Edits to a nanobody designed against a LuxR C-terminal-related transcriptional regulator from Streptomycetaceae

Target sequence: MTHDHLDRLRIAADRTKGLSRRRAEVLDLIGKDFSNQEIAALLQIEERTVKAHTAALFEQLGVGSRIQLAQAALLCRLEDCT

Starting nanobody, numbered sequentially along its chain: QVQLQESGGGLVQAGSSLRLACAATGSVSGLSAMGWYRQAPGKQRGMVAIINNKDMTHYADSVKGRFTISRDNAKNTVYLQMNSLKPEDTATYYCHAVRLTPLYGGSILDQYWGQGTQVTVSS

The predicted pose of the binder on its target:
Amino acid sequence: MTHDHLDRLRIAADRTKGLSRRRAEVLDLIGKDFSNQEIAALLQIEERTVKAHTAALFEQLGVGSRIQLAQAALLCRLEDCT
Amino acid sequence: QVQLQESGGGLVQAGSSLRLACAATGSVSGLSAMGWYRQAPGKQRGMVAIINNKDMTHYADSVKGRFTISRDNAKNTVYLQMNSLKPEDTATYYCHAVRLTPLYGGSILDQYWGQGTQVTVSS
């Protein structure tokens, strides 16, 4: 993991503080390795709505992949950035 | 603590049907979703079907139109009706249950897995 990569993840984790409740819930479940269909079932929303939240998460957290979303969610949980 | 017990697996010929059952016991109040996952040798475990506590269902593309998940709330049991079985459906099928407790700043997730039941579909 490069220095630049870790810095971007820490910035993303800090930005989680500005997320809406629903987007924070989606991010949390991405960090727990659930698929969009599984998240849709758990949150009782449509899969297309989960996809829209995921797209917004990429933009709002400044990351480019689902793996990076999961890493940001884990880092936030380990650093207690609630 | 939740215990999951699968039943109904077996060896069948292609085109046949099977019905899997998963009985949940223990502290089953408040389960958010139950479902079926499968894993064939050398493959990753993958979702097959999920049903939540509002009876919303989700299916893997490979099983849509052939498999149906249903729930009997009185027995805390979910079923997977598997029709038109194909050799590629051969796998160990696992029951899965989830309790999701929403909280500020995250959620508490409890996951439970069964021991698995083998389904083998011969050509």

All structures and outcomes here were computed by a predictive model; none was measured.

Trial 1. N52F+L109V changed CDR2 Asn52, which hydrogen-bonded to the backbone of target Ala41, and CDR3 Leu109, which lay against target Lys32 and Phe34. Weaker binding was computed for the pair. The variant had no reliable placement on the target. Phenylalanine cannot make the amide's hydrogen bond and valine has less reach than leucine, so either edit could have been responsible.

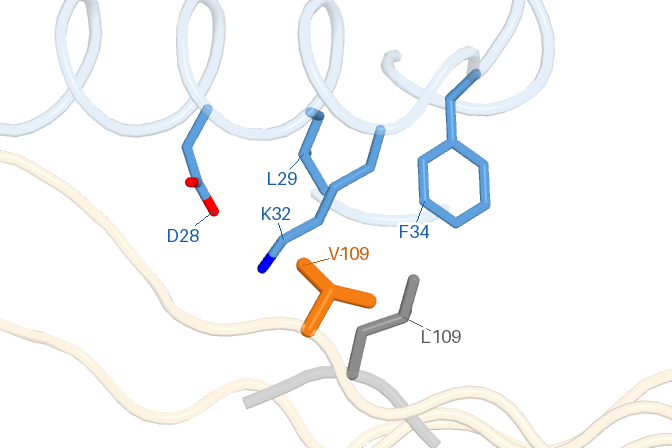
L109V near target Asp28, Leu29, Lys32 and Phe34, with the old side chain gray, the new one orange and target residues blue. Throughout, dashed lines are the polar contacts of just the one model drawn; some don't hold up in repeat predictions, and the text doesn't count them.

Trial 2. N52S+G106N shortened the binder's partner for target Ala41 and added a side chain at CDR3 Gly106, which had no consistent contact. The pair was predicted to be about binding-neutral and was not kept. Ser52 only grazed target Ala41 and Gln44, and binder Lys54 lost its hydrogen bond to Gln44. Asn106 hydrogen-bonded to target Lys32 and Arg77, while binder His58 and Tyr104 reached target Ala40 and Arg21, respectively. Gains and losses may have cancelled.

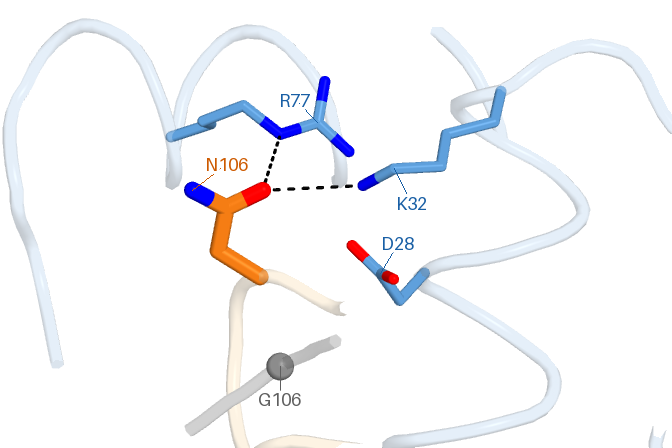
G106N with target Asp28, Lys32 and Arg77.

Trial 3. N52S+S107P combined the same CDR2 edit with replacement of CDR3 Ser107, a hydrogen-bond partner of target Asp28. Of the two designs, the better predicted binder was the starting one. The variant could not be positioned with confidence. Proline lacks the hydroxyl and constrains the backbone, making it a plausible cause, although N52S may also have had a cost without Asn106.

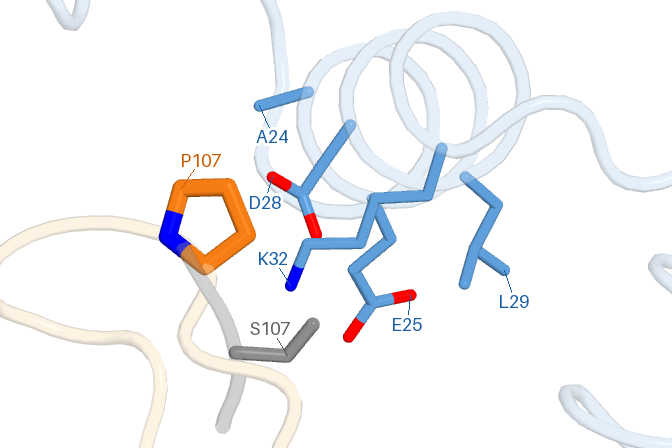
S107P with target Ala24, Glu25, Asp28, Leu29 and Lys32.

Trial 4. V28I+K54V+V98I edited all three binding loops. CDR1 Val28 had no stable contact, CDR2 Lys54 packed against and hydrogen-bonded to target Gln44, and CDR3 Val98 rested on target Leu42. Much tighter binding was computed, and this became the best design so far. Ile28 still had no stable contact, Val54 kept the packing on Gln44, and Ile98 reached Phe34 as well as Leu42. Binder Ser107 added a hydrogen bond to target Lys32. Fuller coverage of the hydrophobic Phe34 and Leu42 patch may have helped, but no edit was tested alone.

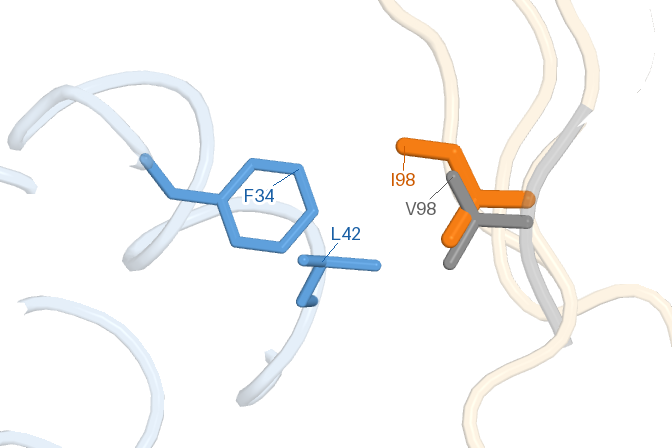
V98I with target Phe34 and Leu42.

Trial 5. N53G+G105N removed the CDR2 side chain that hydrogen-bonded to target Gln44 and replaced CDR3 Gly105, which only brushed target Thr82. The pair was a predicted gain for binding and was carried forward. Gly53 had no lasting contact, but Asn105 hydrogen-bonded to Asp80 and Thr82 at the target's C-terminus and packed against Thr82. Binder His58 also gained contact with target Gln37. The new polar contacts may have outweighed the lost bond, or glycine may have relaxed CDR2.

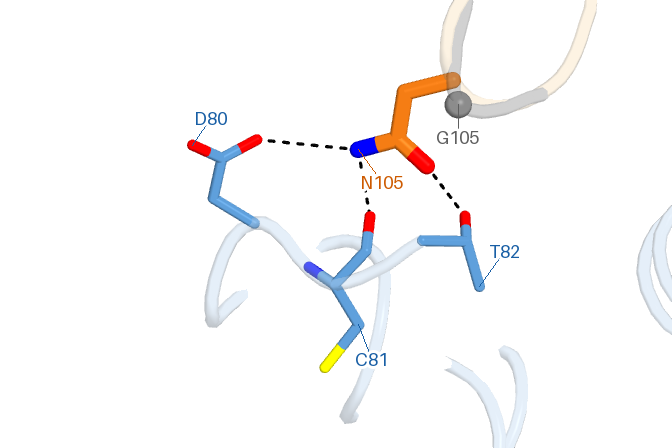
G105N with target Asp80, Cys81 and Thr82.

Trial 6. V54A+Y59M+I98S altered binder Val54, which lay on target Gln44; CDR2 Tyr59, whose backbone hydrogen-bonded to target Gln37; and binder Ile98, on target Phe34 and Leu42. Between this variant and the best design so far, the prediction strongly favored the latter. Met59 preserved the backbone bond, but Ala54 and Ser98 barely reached Gln44 and Leu42, respectively, and binder His58 lost Gln37. Shrinking two packing side chains, and placing a hydroxyl beside a hydrophobic patch, probably explained the loss.

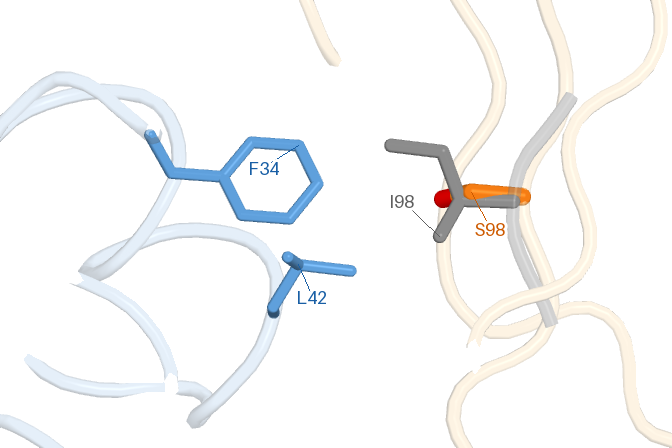
I98S with target Phe34 and Leu42.

Trial 7. M56I+I98M+Y104F changed CDR2 Met56, which packed against target Gln44 and Ile45; binder Ile98, on target Phe34 and Leu42; and CDR3 Tyr104, which skimmed target Thr82. Computed binding was weaker, and the edits were dropped. Met98 retained both partners, whereas Ile56 and Phe104 made no steady contact. Binder Leu100 and Leu109 gained packing on target Leu42, but Asn105 lost its bond to target Thr82, and Ser107 and Leu109 both lost target Lys32. Isoleucine's shorter reach at position 56 and the rearranged CDR3 contacts were both possible causes.

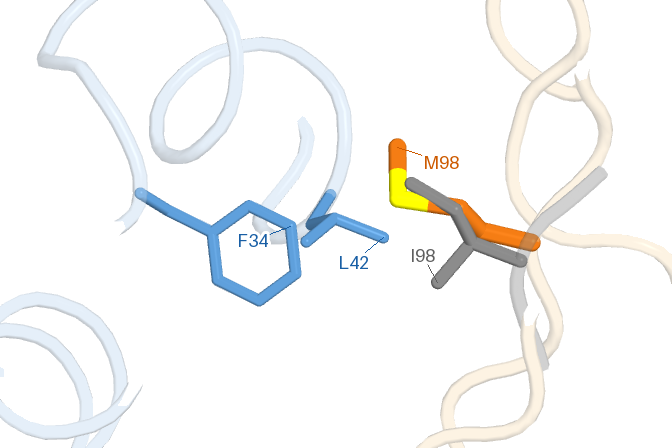
I98M with target Phe34 and Leu42.

Trial 8. N52L+N105K replaced two binder amides: Asn52, which packed against target Ala41 and bonded to its backbone, and Asn105, which bonded to target Asp80 and Thr82. The pair was a large predicted loss for binding and was rejected. No dependable arrangement of the complex emerged. Leucine is close to asparagine in size but has no side-chain hydrogen-bond donor, and lysine may have been too long for the C-terminal contacts despite its charge suiting Asp80.

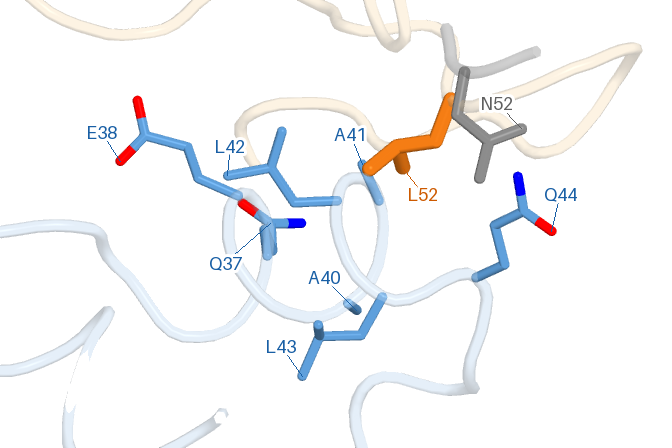
N52L, with the variant laid onto the earlier design's pose, beside target Gln37, Glu38 and Ala40 through Gln44.

Trial 9. Y104N replaced the CDR3 tyrosine that lightly touched target Thr82. Neither the variant nor the best design so far was clearly the better predicted binder, so tyrosine stayed. Asn104 had no persistent contact, suggesting that the aromatic ring had contributed little.

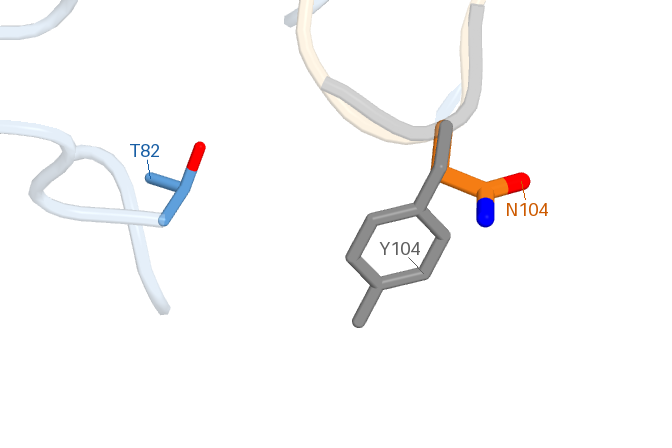
Y104N with target Thr82.

Trial 10. P102L replaced a CDR3 proline that had no consistent contact with the target. Tighter binding was computed, and the variant became the best design so far. Leu102 packed against the target's helical residues Glu25 and Leu43, and binder Leu100 gained contact with target Leu42. This single edit probably worked by extending the nonpolar contact surface, although releasing proline's backbone constraint may also have helped the loop settle.

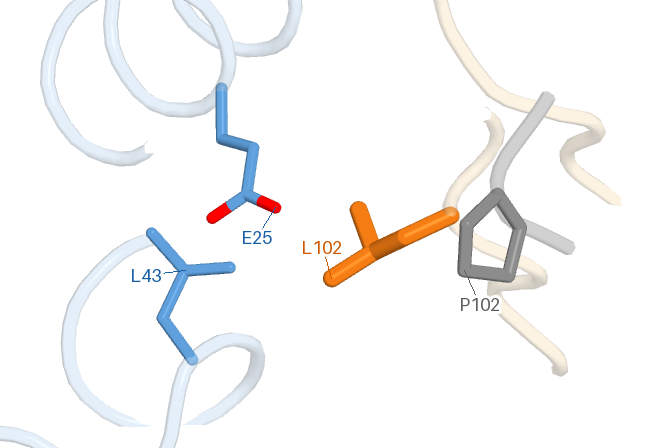
P102L with target Glu25 and Leu43.

Trial 11. Y104S shortened binder Tyr104, which now grazed target Arg21. The edit was essentially binding-neutral in the prediction and was not adopted. Ser104 made similarly marginal contact with Arg21. Together with Y104N, this suggested a peripheral position with little need for a large side chain.

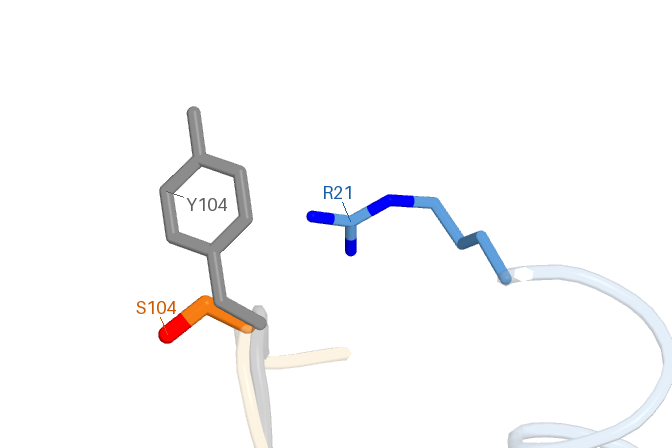
Y104S with target Arg21.

Trial 12. L100Q put a polar amide in place of CDR3 Leu100, which sat against target Leu29 and Leu42. Of the two designs, the best design so far was the better predicted binder by a wide margin. Gln100 kept only Leu42. Binder Leu109 picked up Leu29, but Ile98 lost target Phe34 and Leu102 lost target Leu43. An amide was probably poorly accommodated between the two leucines, and the single edit appeared to unsettle the surrounding hydrophobic cluster.

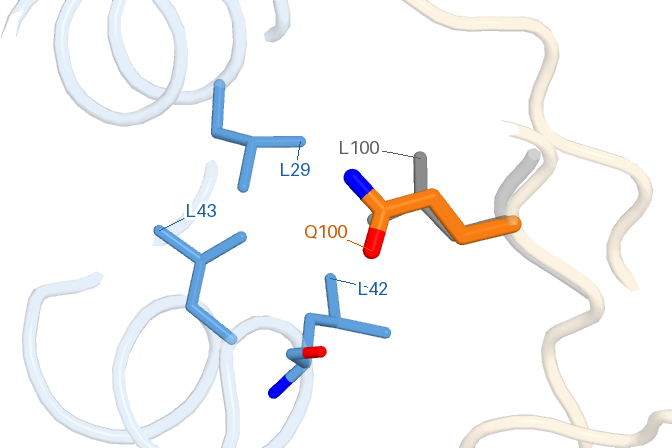
L100Q with target Leu29, Leu42 and Leu43.

Trial 13. D55G+D110Y removed two acidic binder side chains, in CDR2 and CDR3, neither in regular contact with the target. Computed binding was about unaltered, and both aspartates were retained. Gly55 and Tyr110 formed no stable contacts either, consistent with both positions lying outside the interface.

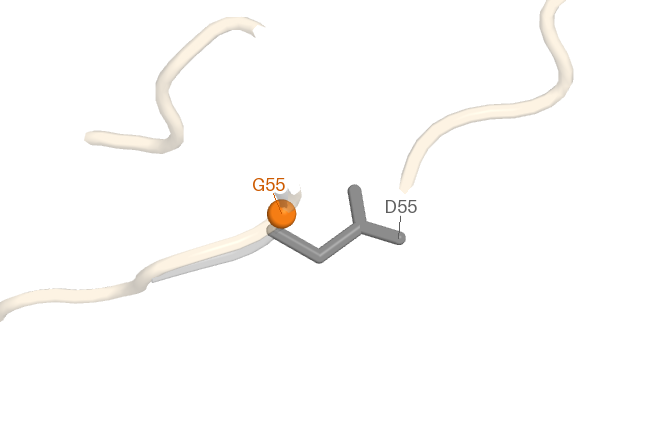
D55G, with no target residue close enough to be drawn.

Trial 14. H58A removed the ring of CDR2 His58, which packed against target Gln37 and Ala41. The edit was predicted to be roughly binding-neutral and was not carried forward. Ala58 still touched Gln37 but no longer reached Ala41. The ring therefore seemed dispensable, perhaps because binder Ile50 and Asn52 also covered Ala41.

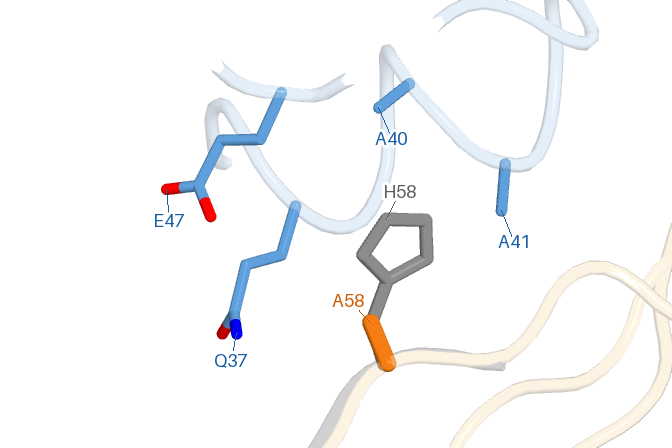
H58A with target Gln37, Ala40, Ala41 and Glu47.

Trial 15. A33S+Y59F+S107R changed CDR1 Ala33, which brushed target Leu42; binder Tyr59, backbone-bonded to target Gln37; and binder Ser107, hydrogen-bonded to target Asp28 and Lys32. The best design so far remained much the stronger predicted binder. The variant adopted a different pose, in which Ser33 grazed target Phe34 and Glu38, Phe59 had no steady contact, and Arg107 only skimmed Gln37. Arginine could in principle pair with Asp28, but its bulk and positive charge beside Lys32 may have displaced the binder. The other edits could not be excluded as causes.

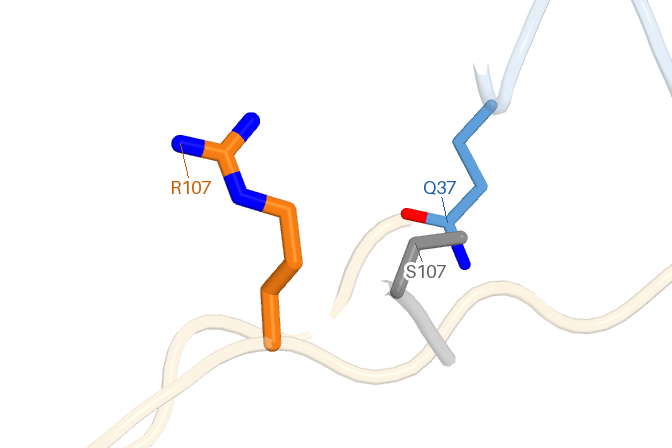
S107R, with the old binder laid onto the new pose, near target Gln37.

Trial 16. V54N+M56N+S107D placed amides at binder Val54, on target Gln44, and Met56, on target Gln44 and Ile45, and a carboxylate at Ser107, bonded to target Asp28 and Lys32. Far weaker binding was computed, and the variant was discarded. Its position on the target was too uncertain to assign contacts. Reduced nonpolar packing in CDR2 and repulsion between Asp107 and target Asp28 were both plausible explanations.

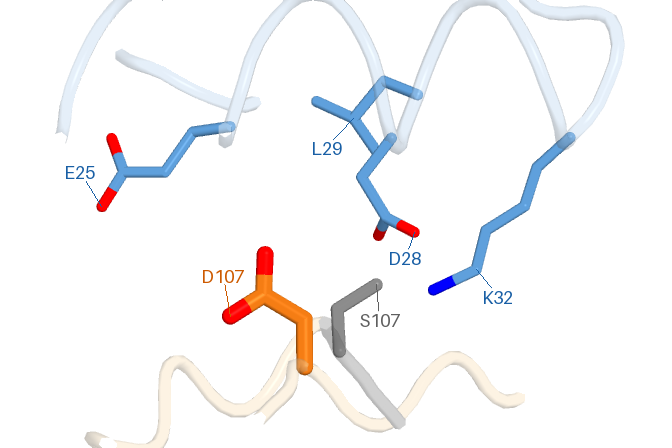
S107D with target Glu25, Asp28, Leu29 and Lys32.

Trial 17. L103F+Q111N changed two CDR3 residues with only glancing contacts, Leu103 with target Arg21 and Gln111 with target Phe34. The pair was a predicted loss for binding and was not kept. Phe103 still grazed Arg21, Asn111 had no lasting contact, and binder Leu102 lost its packing on target Leu43. That loss hinted at a shift in the loop, but the contacts did not reveal which edit caused it.

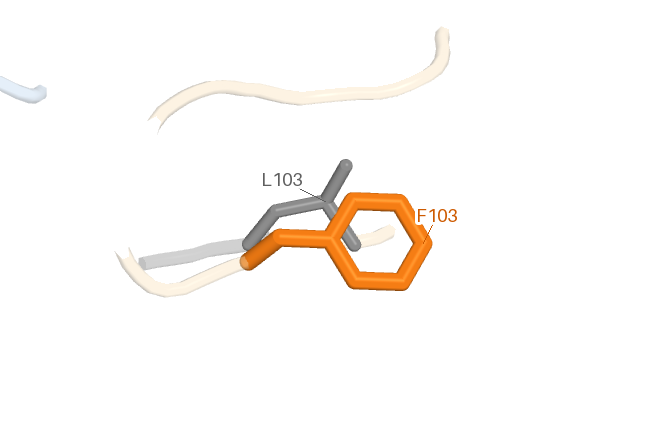
L103F, with no target residue close enough to be drawn.

The best design overall came from trial 10 and carried V28I+N53G+K54V+V98I+P102L+G105N. It was predicted to bind far better than the starting design, with moderate confidence in the modelled interface.

Final sequence: QVQLQESGGGLVQAGSSLRLACAATGSISGLSAMGWYRQAPGKQRGMVAIINGVDMTHYADSVKGRFTISRDNAKNTVYLQMNSLKPEDTATYYCHAIRLTLLYNGSILDQYWGQGTQVTVSS

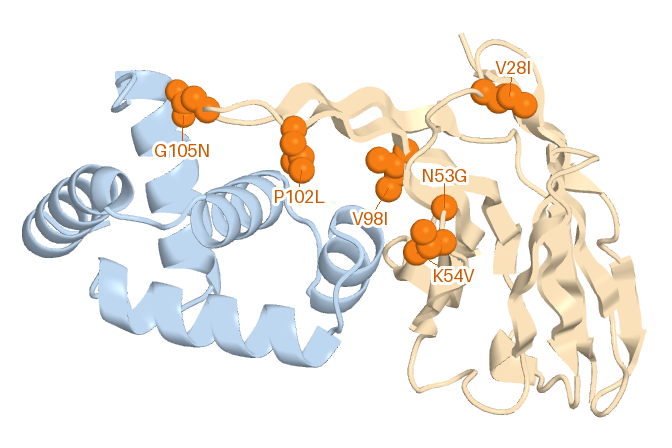
The final complex, with the target pale blue, the binder pale orange and side chains differing from the start as orange spheres.

The predictions favored, above all, aliphatic CDR3 side chains against the target's hydrophobic surface: Ile98 on Phe34 and Leu42, Leu100 on Leu29 and Leu42, Leu102 on Leu43 and Glu25, and Leu109 on Phe34 and Lys32. Single edits supported leucine at positions 100 and 102; the other preferences rested on combined edits. Binder position 107 appeared to need a small, neutral hydrogen-bonding group for the oppositely charged target Asp28 and Lys32. Asn105 suited the target's C-terminus, although only its packing on Thr82 persisted in the final model.

In CDR2, the predictions favored Asn52 bonded to the backbone of target Ala41, with nonpolar Val54 and Met56 covering target Gln44 and, for Met56, Ile45. The Tyr59 backbone and framework Met47 met target Gln37, while Ile50 on target Ala41 and framework Tyr37 bonded to target Glu38 completed the interface; Met47, Ile50 and Tyr37 were never varied. Binder positions 55, 58, 104 and 110 tolerated the edits of trials 9, 11, 13 and 14. The predictions argued against polar residues at 98 and 100 and, less directly, against large hydrophobic residues at 52, proline or a charge at 107, and shorter or polar replacements for Val54 and Met56.